Scientist: The target is a DUF960 domain-containing protein from Lachnospiraceae: MKIQRYMTKGIQENLPIQLQFALWELQMNLRATEKDIDYLQVYRLSTIVKDSKTFQVIHHEAEKPKYSAVYCLEAEISVKDKIYIITDNYEDSLVETMLFASEY

The starting nanobody is: QVQLQESGGGLVQAGGSLRLSCAASGSTSSIYSMGWYRQAPGKQRELVAVIYNGLPISADSVKGRFTISRDNAKNTVYLQMDSLRPEDTAVYYCNAALWTDPGLRYWGQGTQVTVSS

Modelled complex:
Amino acid sequence: MKIQRYMTKGIQENLPIQLQFALWELQMNLRATEKDIDYLQVYRLSTIVKDSKTFQVIHHEAEKPKYSAVYCLEAEISVKDKIYIITDNYEDSLVETMLFASEY
Amino acid sequence: QVQLQESGGGLVQAGGSLRLSCAASGSTSSIYSMGWYRQAPGKQRELVAVIYNGLPISADSVKGRFTISRDNAKNTVYLQMDSLRPEDTAVYYCNAALWTDPGLRYWGQGTQVTVSS
């Protein structure tokens, strides 16, 4: 089974590349550890400021089966948005597409 | 092919520290991501930390206590674990991903970390 990965034009132009890489890494880690995953993976991006440091927080969520995990990056990038990675099945491949929830 | 060898596990008191190491051998020039997962008895394997092209990403549960780093010259990733708690007890697995086969991941055999109260 081949997995092909794509991003919308919106992601390519508007999501900082470090976050693009981070979300793909989290998606690949999910598939490496879970036998069955939801076709819709939700990544909620938020930020917190503590002691004059900004942390980029990623809430990774799915419903069927339920999955929930929280990750942190120490980076100067702060984004508040909701990102989907959606899986489409084809006969000999899976296609994963990263997009803003607003593009769905 | 890549082989991964973990070391540094053991028994430690709560509040103590350990440093895990994972050395990669074989076709290592293609490794773009290395990291650590853990699995406690009766629980699912979970991501602890990964370093991707110099960017560390860690689970929120270990924030401020665990630090991942990589020595590219030695193809070795480290996990510095401080302020250890009994709930950190698990088998810790090293993981690597190669850009030549992005859907393929290599795993070590694991190293036991046991934190006593």

Colleague: Every structure and outcome here is a computed prediction, with no laboratory measurement behind it.

Scientist: Numbering each chain sequentially, take P56I in the binder's CDR2. Is this variant a stronger binder?

Colleague: Yes, it's predicted to be stronger, and becomes the parent sequence. The starting design has no convincing placement on the target, whereas I56 lies against target E74 and forms a backbone-to-backbone hydrogen bond with it. Replacing proline frees the backbone and restores an amide hydrogen, which may allow that pairing.

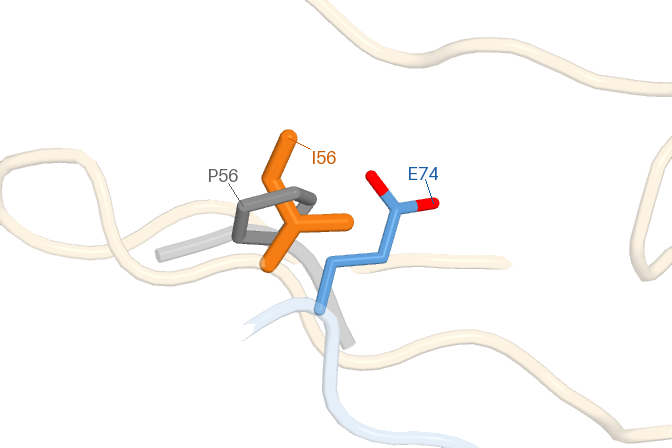
P56I beside target E74, with the old side chain gray, the new one orange and target residues blue. Each close-up shows one of several predicted models, with close polar atoms joined by dashes; only those that persist from model to model count as bonds in the text.

Scientist: Will I57R, next door, let the binder engage the target more strongly?

Colleague: No, far less strongly, by prediction. I57 nestles against target A22, E25, L26 and Y71, and with arginine no reliable pose emerges. That largely nonpolar patch probably suits a long, charged side chain poorly.

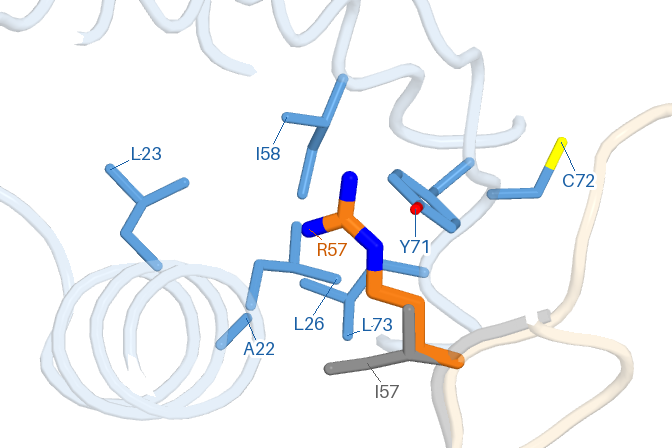
I57R overlaid on the earlier pose, near target A22, L26 and Y71.

Scientist: Would S33Y, in CDR1, bind better or worse than the parent sequence?

Colleague: Far worse, the prediction says. S33 hydrogen-bonds to target E25, while the tyrosine variant finds no dependable placement. Tyrosine also has a hydroxyl, but its ring may be too bulky here.

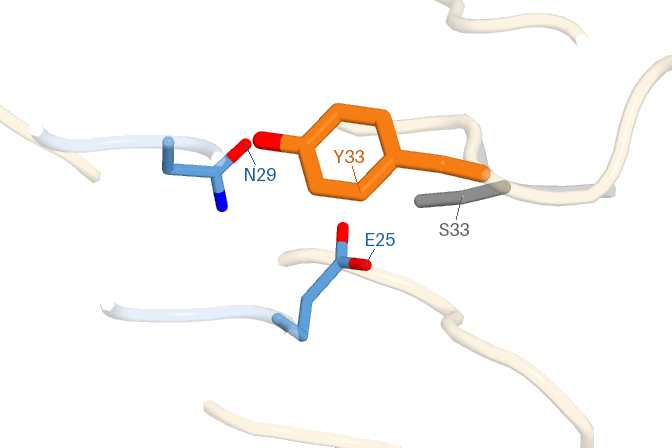
S33Y overlaid on the earlier pose, with target E25 and N29.

Scientist: How would you describe the impact of R105H, in CDR3, on binding?

Colleague: Negative, most likely. R105 forms a salt bridge with target E25, hydrogen-bonds to N29 and rests on A32. With histidine, the pose becomes uncertain. Being shorter and mostly neutral, it presumably cannot replace that charge pair.

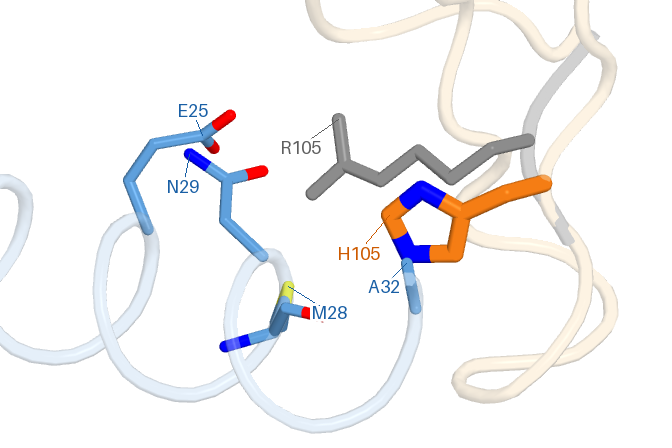
R105H with target E25, M28, N29 and A32.

Scientist: For S58D, in CDR2, which way does binding change?

Colleague: Downward: predicted binding deteriorates sharply, leaving no trustworthy pose. S58 pairs its backbone with that of target C72. Aspartate could in principle do the same, so the contact doesn't explain the loss, though a negative charge near target E74 might contribute.

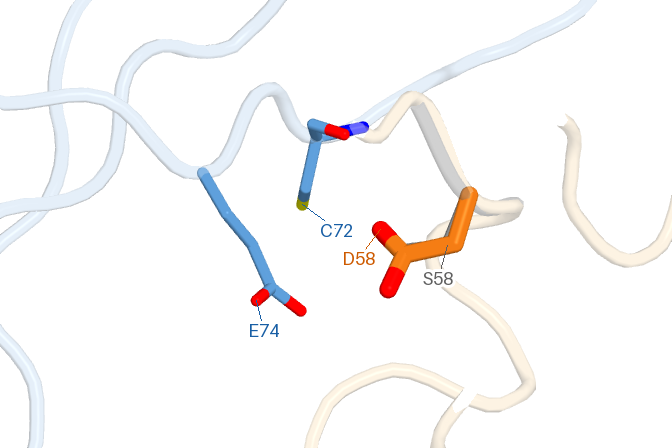
S58D overlaid on the earlier pose, with target C72 and E74.

Scientist: Predict the direction in which G103D, in CDR3, shifts affinity.

Colleague: Upward; affinity likely rises a lot, and this becomes the parent sequence. Glycine makes no lasting contact, but D103 forms a salt bridge with target R5, and binder P102 now settles against target M28. The aspartate seems to supply a partner for a positive charge the binder had left unused.

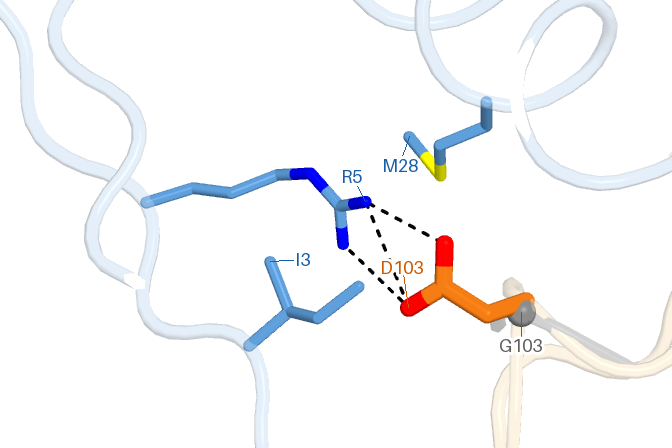
G103D with target I3, R5 and M28.

Scientist: Is the I56P variant, which restores the original proline, a stronger binder?

Colleague: No, it's predicted to be weaker. The backbone bond and packing with target E74 disappear, and proline only grazes C72, L73 and E74. Binder I57 gains contact with target L73, but that doesn't compensate. This supports the idea that proline obstructs backbone pairing.

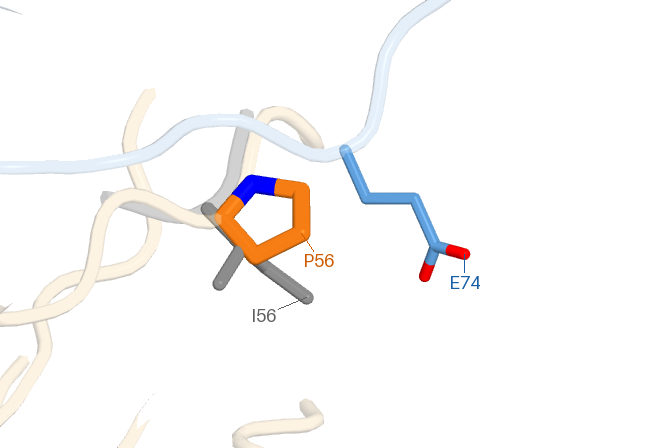
I56P with target E74.

Scientist: Will R105L let the binder engage the target more strongly?

Colleague: No, less strongly in the prediction. Leucine touches target N29 and A32, and binder D103 picks up target I3, but the E25 salt bridge and N29 hydrogen bond are gone. Nonpolar contact appears to be a poor substitute for them.

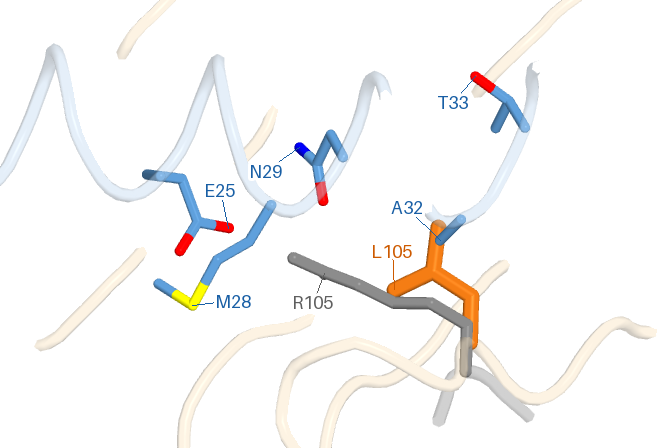
R105L with target E25, N29 and A32.

Scientist: With D103 now in place, would S33Y bind better or worse than the parent sequence?

Colleague: Far worse again, as modelled. Serine's hydrogen bond to target E25 gives way to a complex with no clear pose. The added salt bridge elsewhere doesn't rescue the substitution.

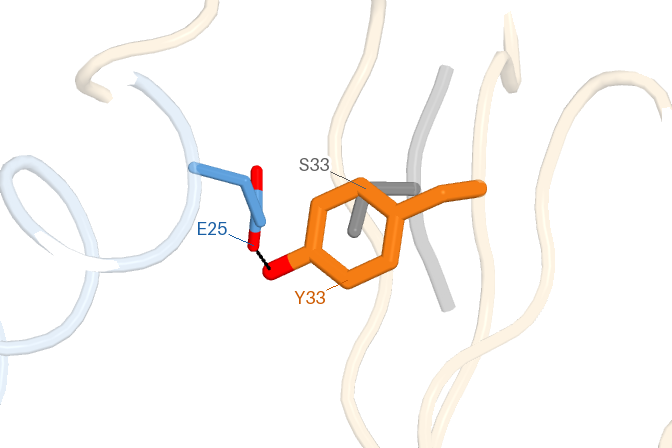
S33Y with target E25.

Scientist: How would you describe the impact of Y52S, in CDR2?

Colleague: Strongly positive, most likely, and it joins the parent sequence. Y52 lies against target F21 and E25. Serine still touches E25 and now hydrogen-bonds to it, while binder N53 takes over contact with F21. Binder V50 loses its contact with E25, and R105 its hydrogen bond to target N29. Even so, a small hydroxyl-bearing residue seems to suit the glutamate better than a large ring does.

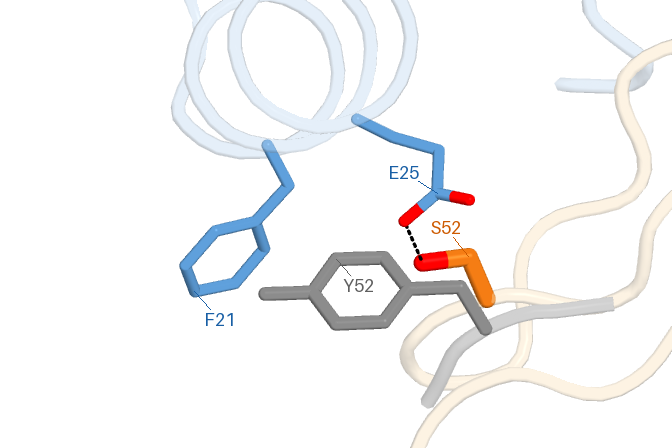
Y52S with target F21 and E25.

Scientist: For L55Y, also in CDR2, which way does binding change?

Colleague: Steeply downward, according to the prediction. Leucine sits against target Q18 and F21; tyrosine instead meets F21, A22 and L73. Binder Y32 and V50 reach target E25, and I57 reaches L26, but S52 loses its hold on E25 and N53 leaves F21. The larger ring may displace the loop, undoing what Y52S gained.

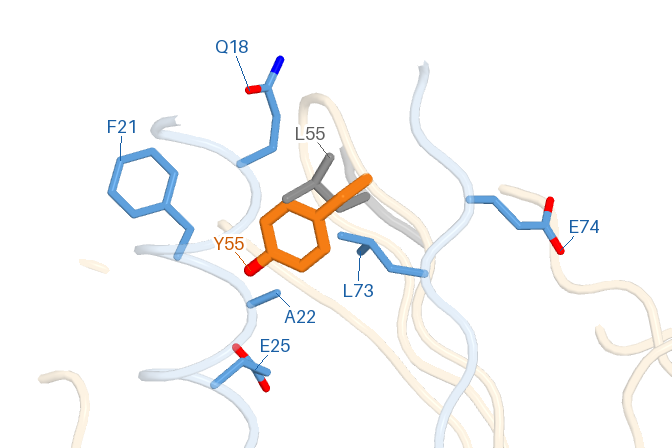
L55Y with target Q18, F21, A22, E25 and L73.

Scientist: Predict how R105L shifts affinity now that S52 is present.

Colleague: Downward; affinity likely drops. Leucine retains contact with target A32 but gives up the E25 salt bridge, and binder N53 slips off target F21. Binder V50, L55 and I57 gain packing without making up the difference. Arginine's bond to target N29 is already absent in this parent, so the salt bridge looks like its main contribution.

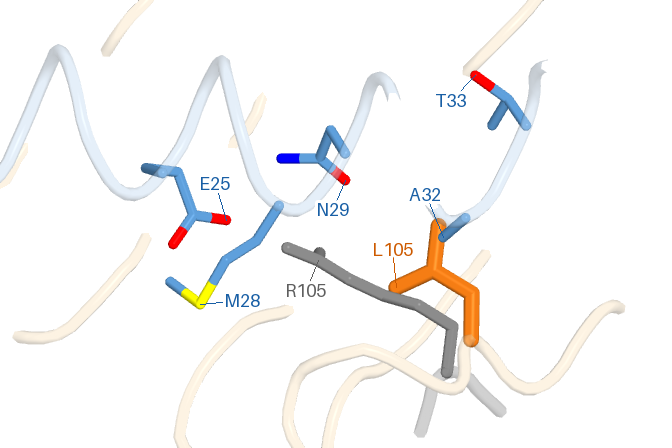
R105L with target E25, N29 and A32.

Scientist: Is the I56R variant a stronger binder?

Colleague: No, it's expected to bind about as well, so I56 stays. Arginine keeps the backbone bond to target E74, though not isoleucine's packing. Binder K63 loses its salt bridge to E74, while R105 regains its bond to target N29. Such different side chains performing alike suggests that the backbone matters most here.

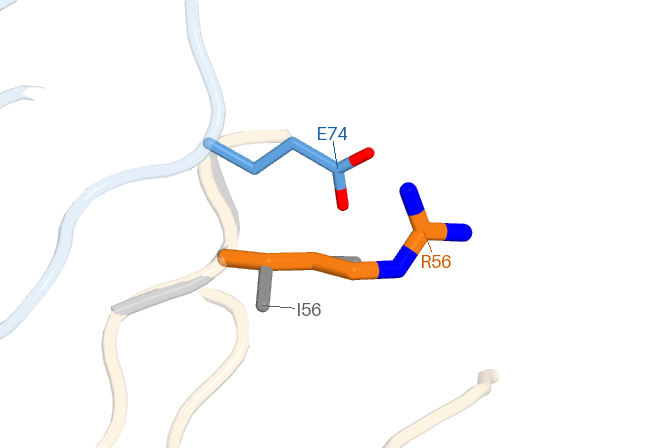
I56R with target E74.

Scientist: Will I57Y let the binder engage the target more strongly?

Colleague: No, it's predicted to engage far less strongly. Isoleucine fits against target A22, E25 and Y71, while tyrosine yields no credible pose. Since an uncharged ring fares badly, as arginine does, size and shape probably matter as well as charge.

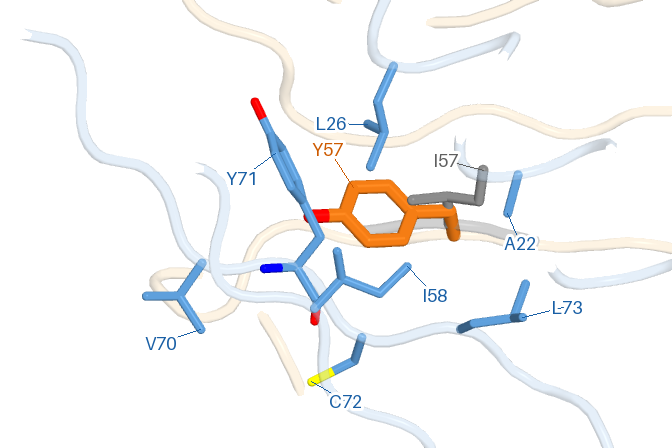
I57Y overlaid on the earlier pose, near target A22, L26 and Y71.

Scientist: Would L55S bind better or worse than the parent sequence?

Colleague: Worse, by prediction. Serine gives up leucine's contacts with target Q18 and F21 and merely brushes L73. Binder N53 also leaves F21, although R105 recovers its bond to target N29. Taken with the tyrosine result, this suggests the site prefers a medium-sized hydrophobic side chain.

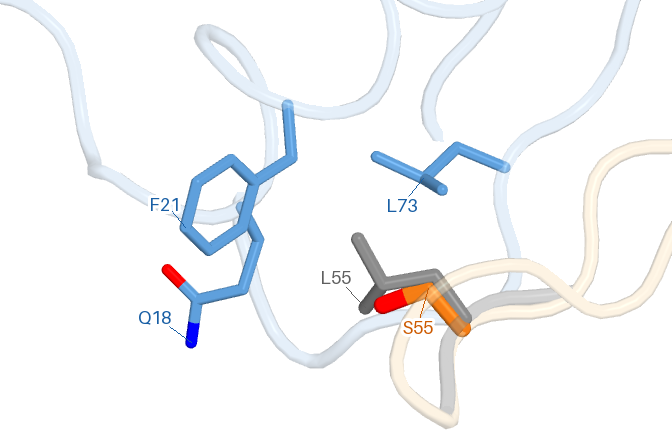
L55S with target Q18, F21 and L73.

Scientist: How would you describe the impact of S33R?

Colleague: Negative, most likely, even though serine's hydrogen bond to target E25 becomes a salt bridge. Binder S52 loses packing on E25, N53 leaves target F21, and L55 moves from target Q18 to A22 and L73, while binder L47 gains target N29. As with tyrosine, extra bulk may be the problem, here outweighing a complementary charge.

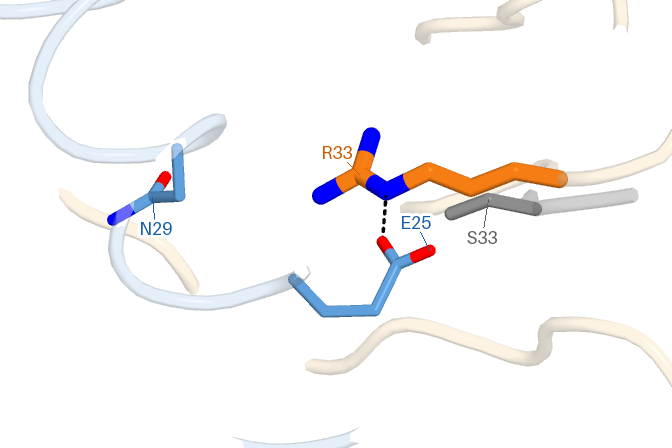
S33R with target E25 and N29.

Scientist: For I57P, which way does binding change?

Colleague: Downward: computed binding deteriorates greatly. Isoleucine's contacts with target A22, E25 and Y71 give way to no settled pose. Proline probably fills that space poorly, and may distort the backbone between binder I56 and S58, which both pair with the target's backbone.

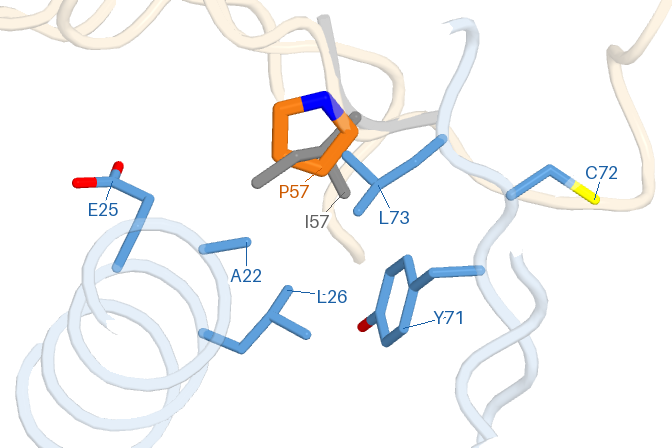
I57P overlaid on the earlier pose, near target A22, E25 and Y71.

Scientist: Which design comes out best overall?

Colleague: Y52S/P56I/G103D, which has a confidently modelled interface and is predicted to bind far better than the start: QVQLQESGGGLVQAGGSLRLSCAASGSTSSIYSMGWYRQAPGKQRELVAVISNGLIISADSVKGRFTISRDNAKNTVYLQMDSLRPEDTAVYYCNAALWTDPDLRYWGQGTQVTVSS

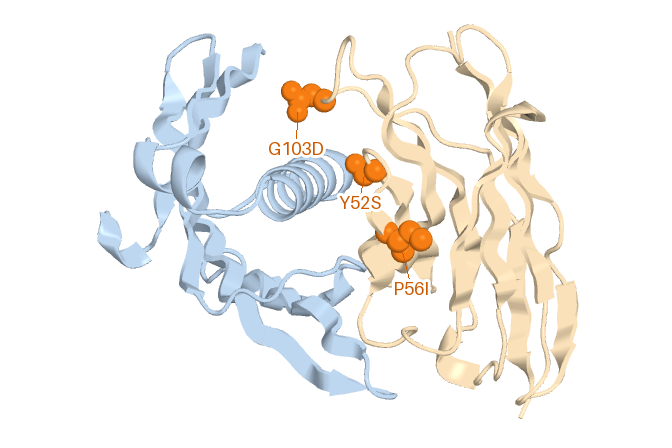
The final complex, with the target pale blue, the binder pale orange and the side chains that differ from the start as orange spheres.

Scientist: What does this target want from a binder?

Colleague: The predictions favor small hydrogen-bonding side chains at binder positions 33 and 52, with arginine at 105, all meeting target E25 on its helix. They also favor aspartate at 103, opposite target R5, and medium-sized aliphatic residues for packing: L55 against target Q18 and F21, and I57 against A22, E25 and Y71.

Backbone pairing runs from binder I56, S58 and D60 to target E74, C72 and V70, respectively, and position 56 accepts either isoleucine or arginine. The binder's framework also contributes, including Y37 at target N29 and T33, and K63 at target E74, though these positions go untested.

The predictions argue against proline at 56 or 57, bulky side chains at 33, 52 or 57, tyrosine or serine at 55, aspartate at 58, and giving up the positive charge at 105. Even a new salt bridge can be a poor trade if it unsettles neighboring contacts.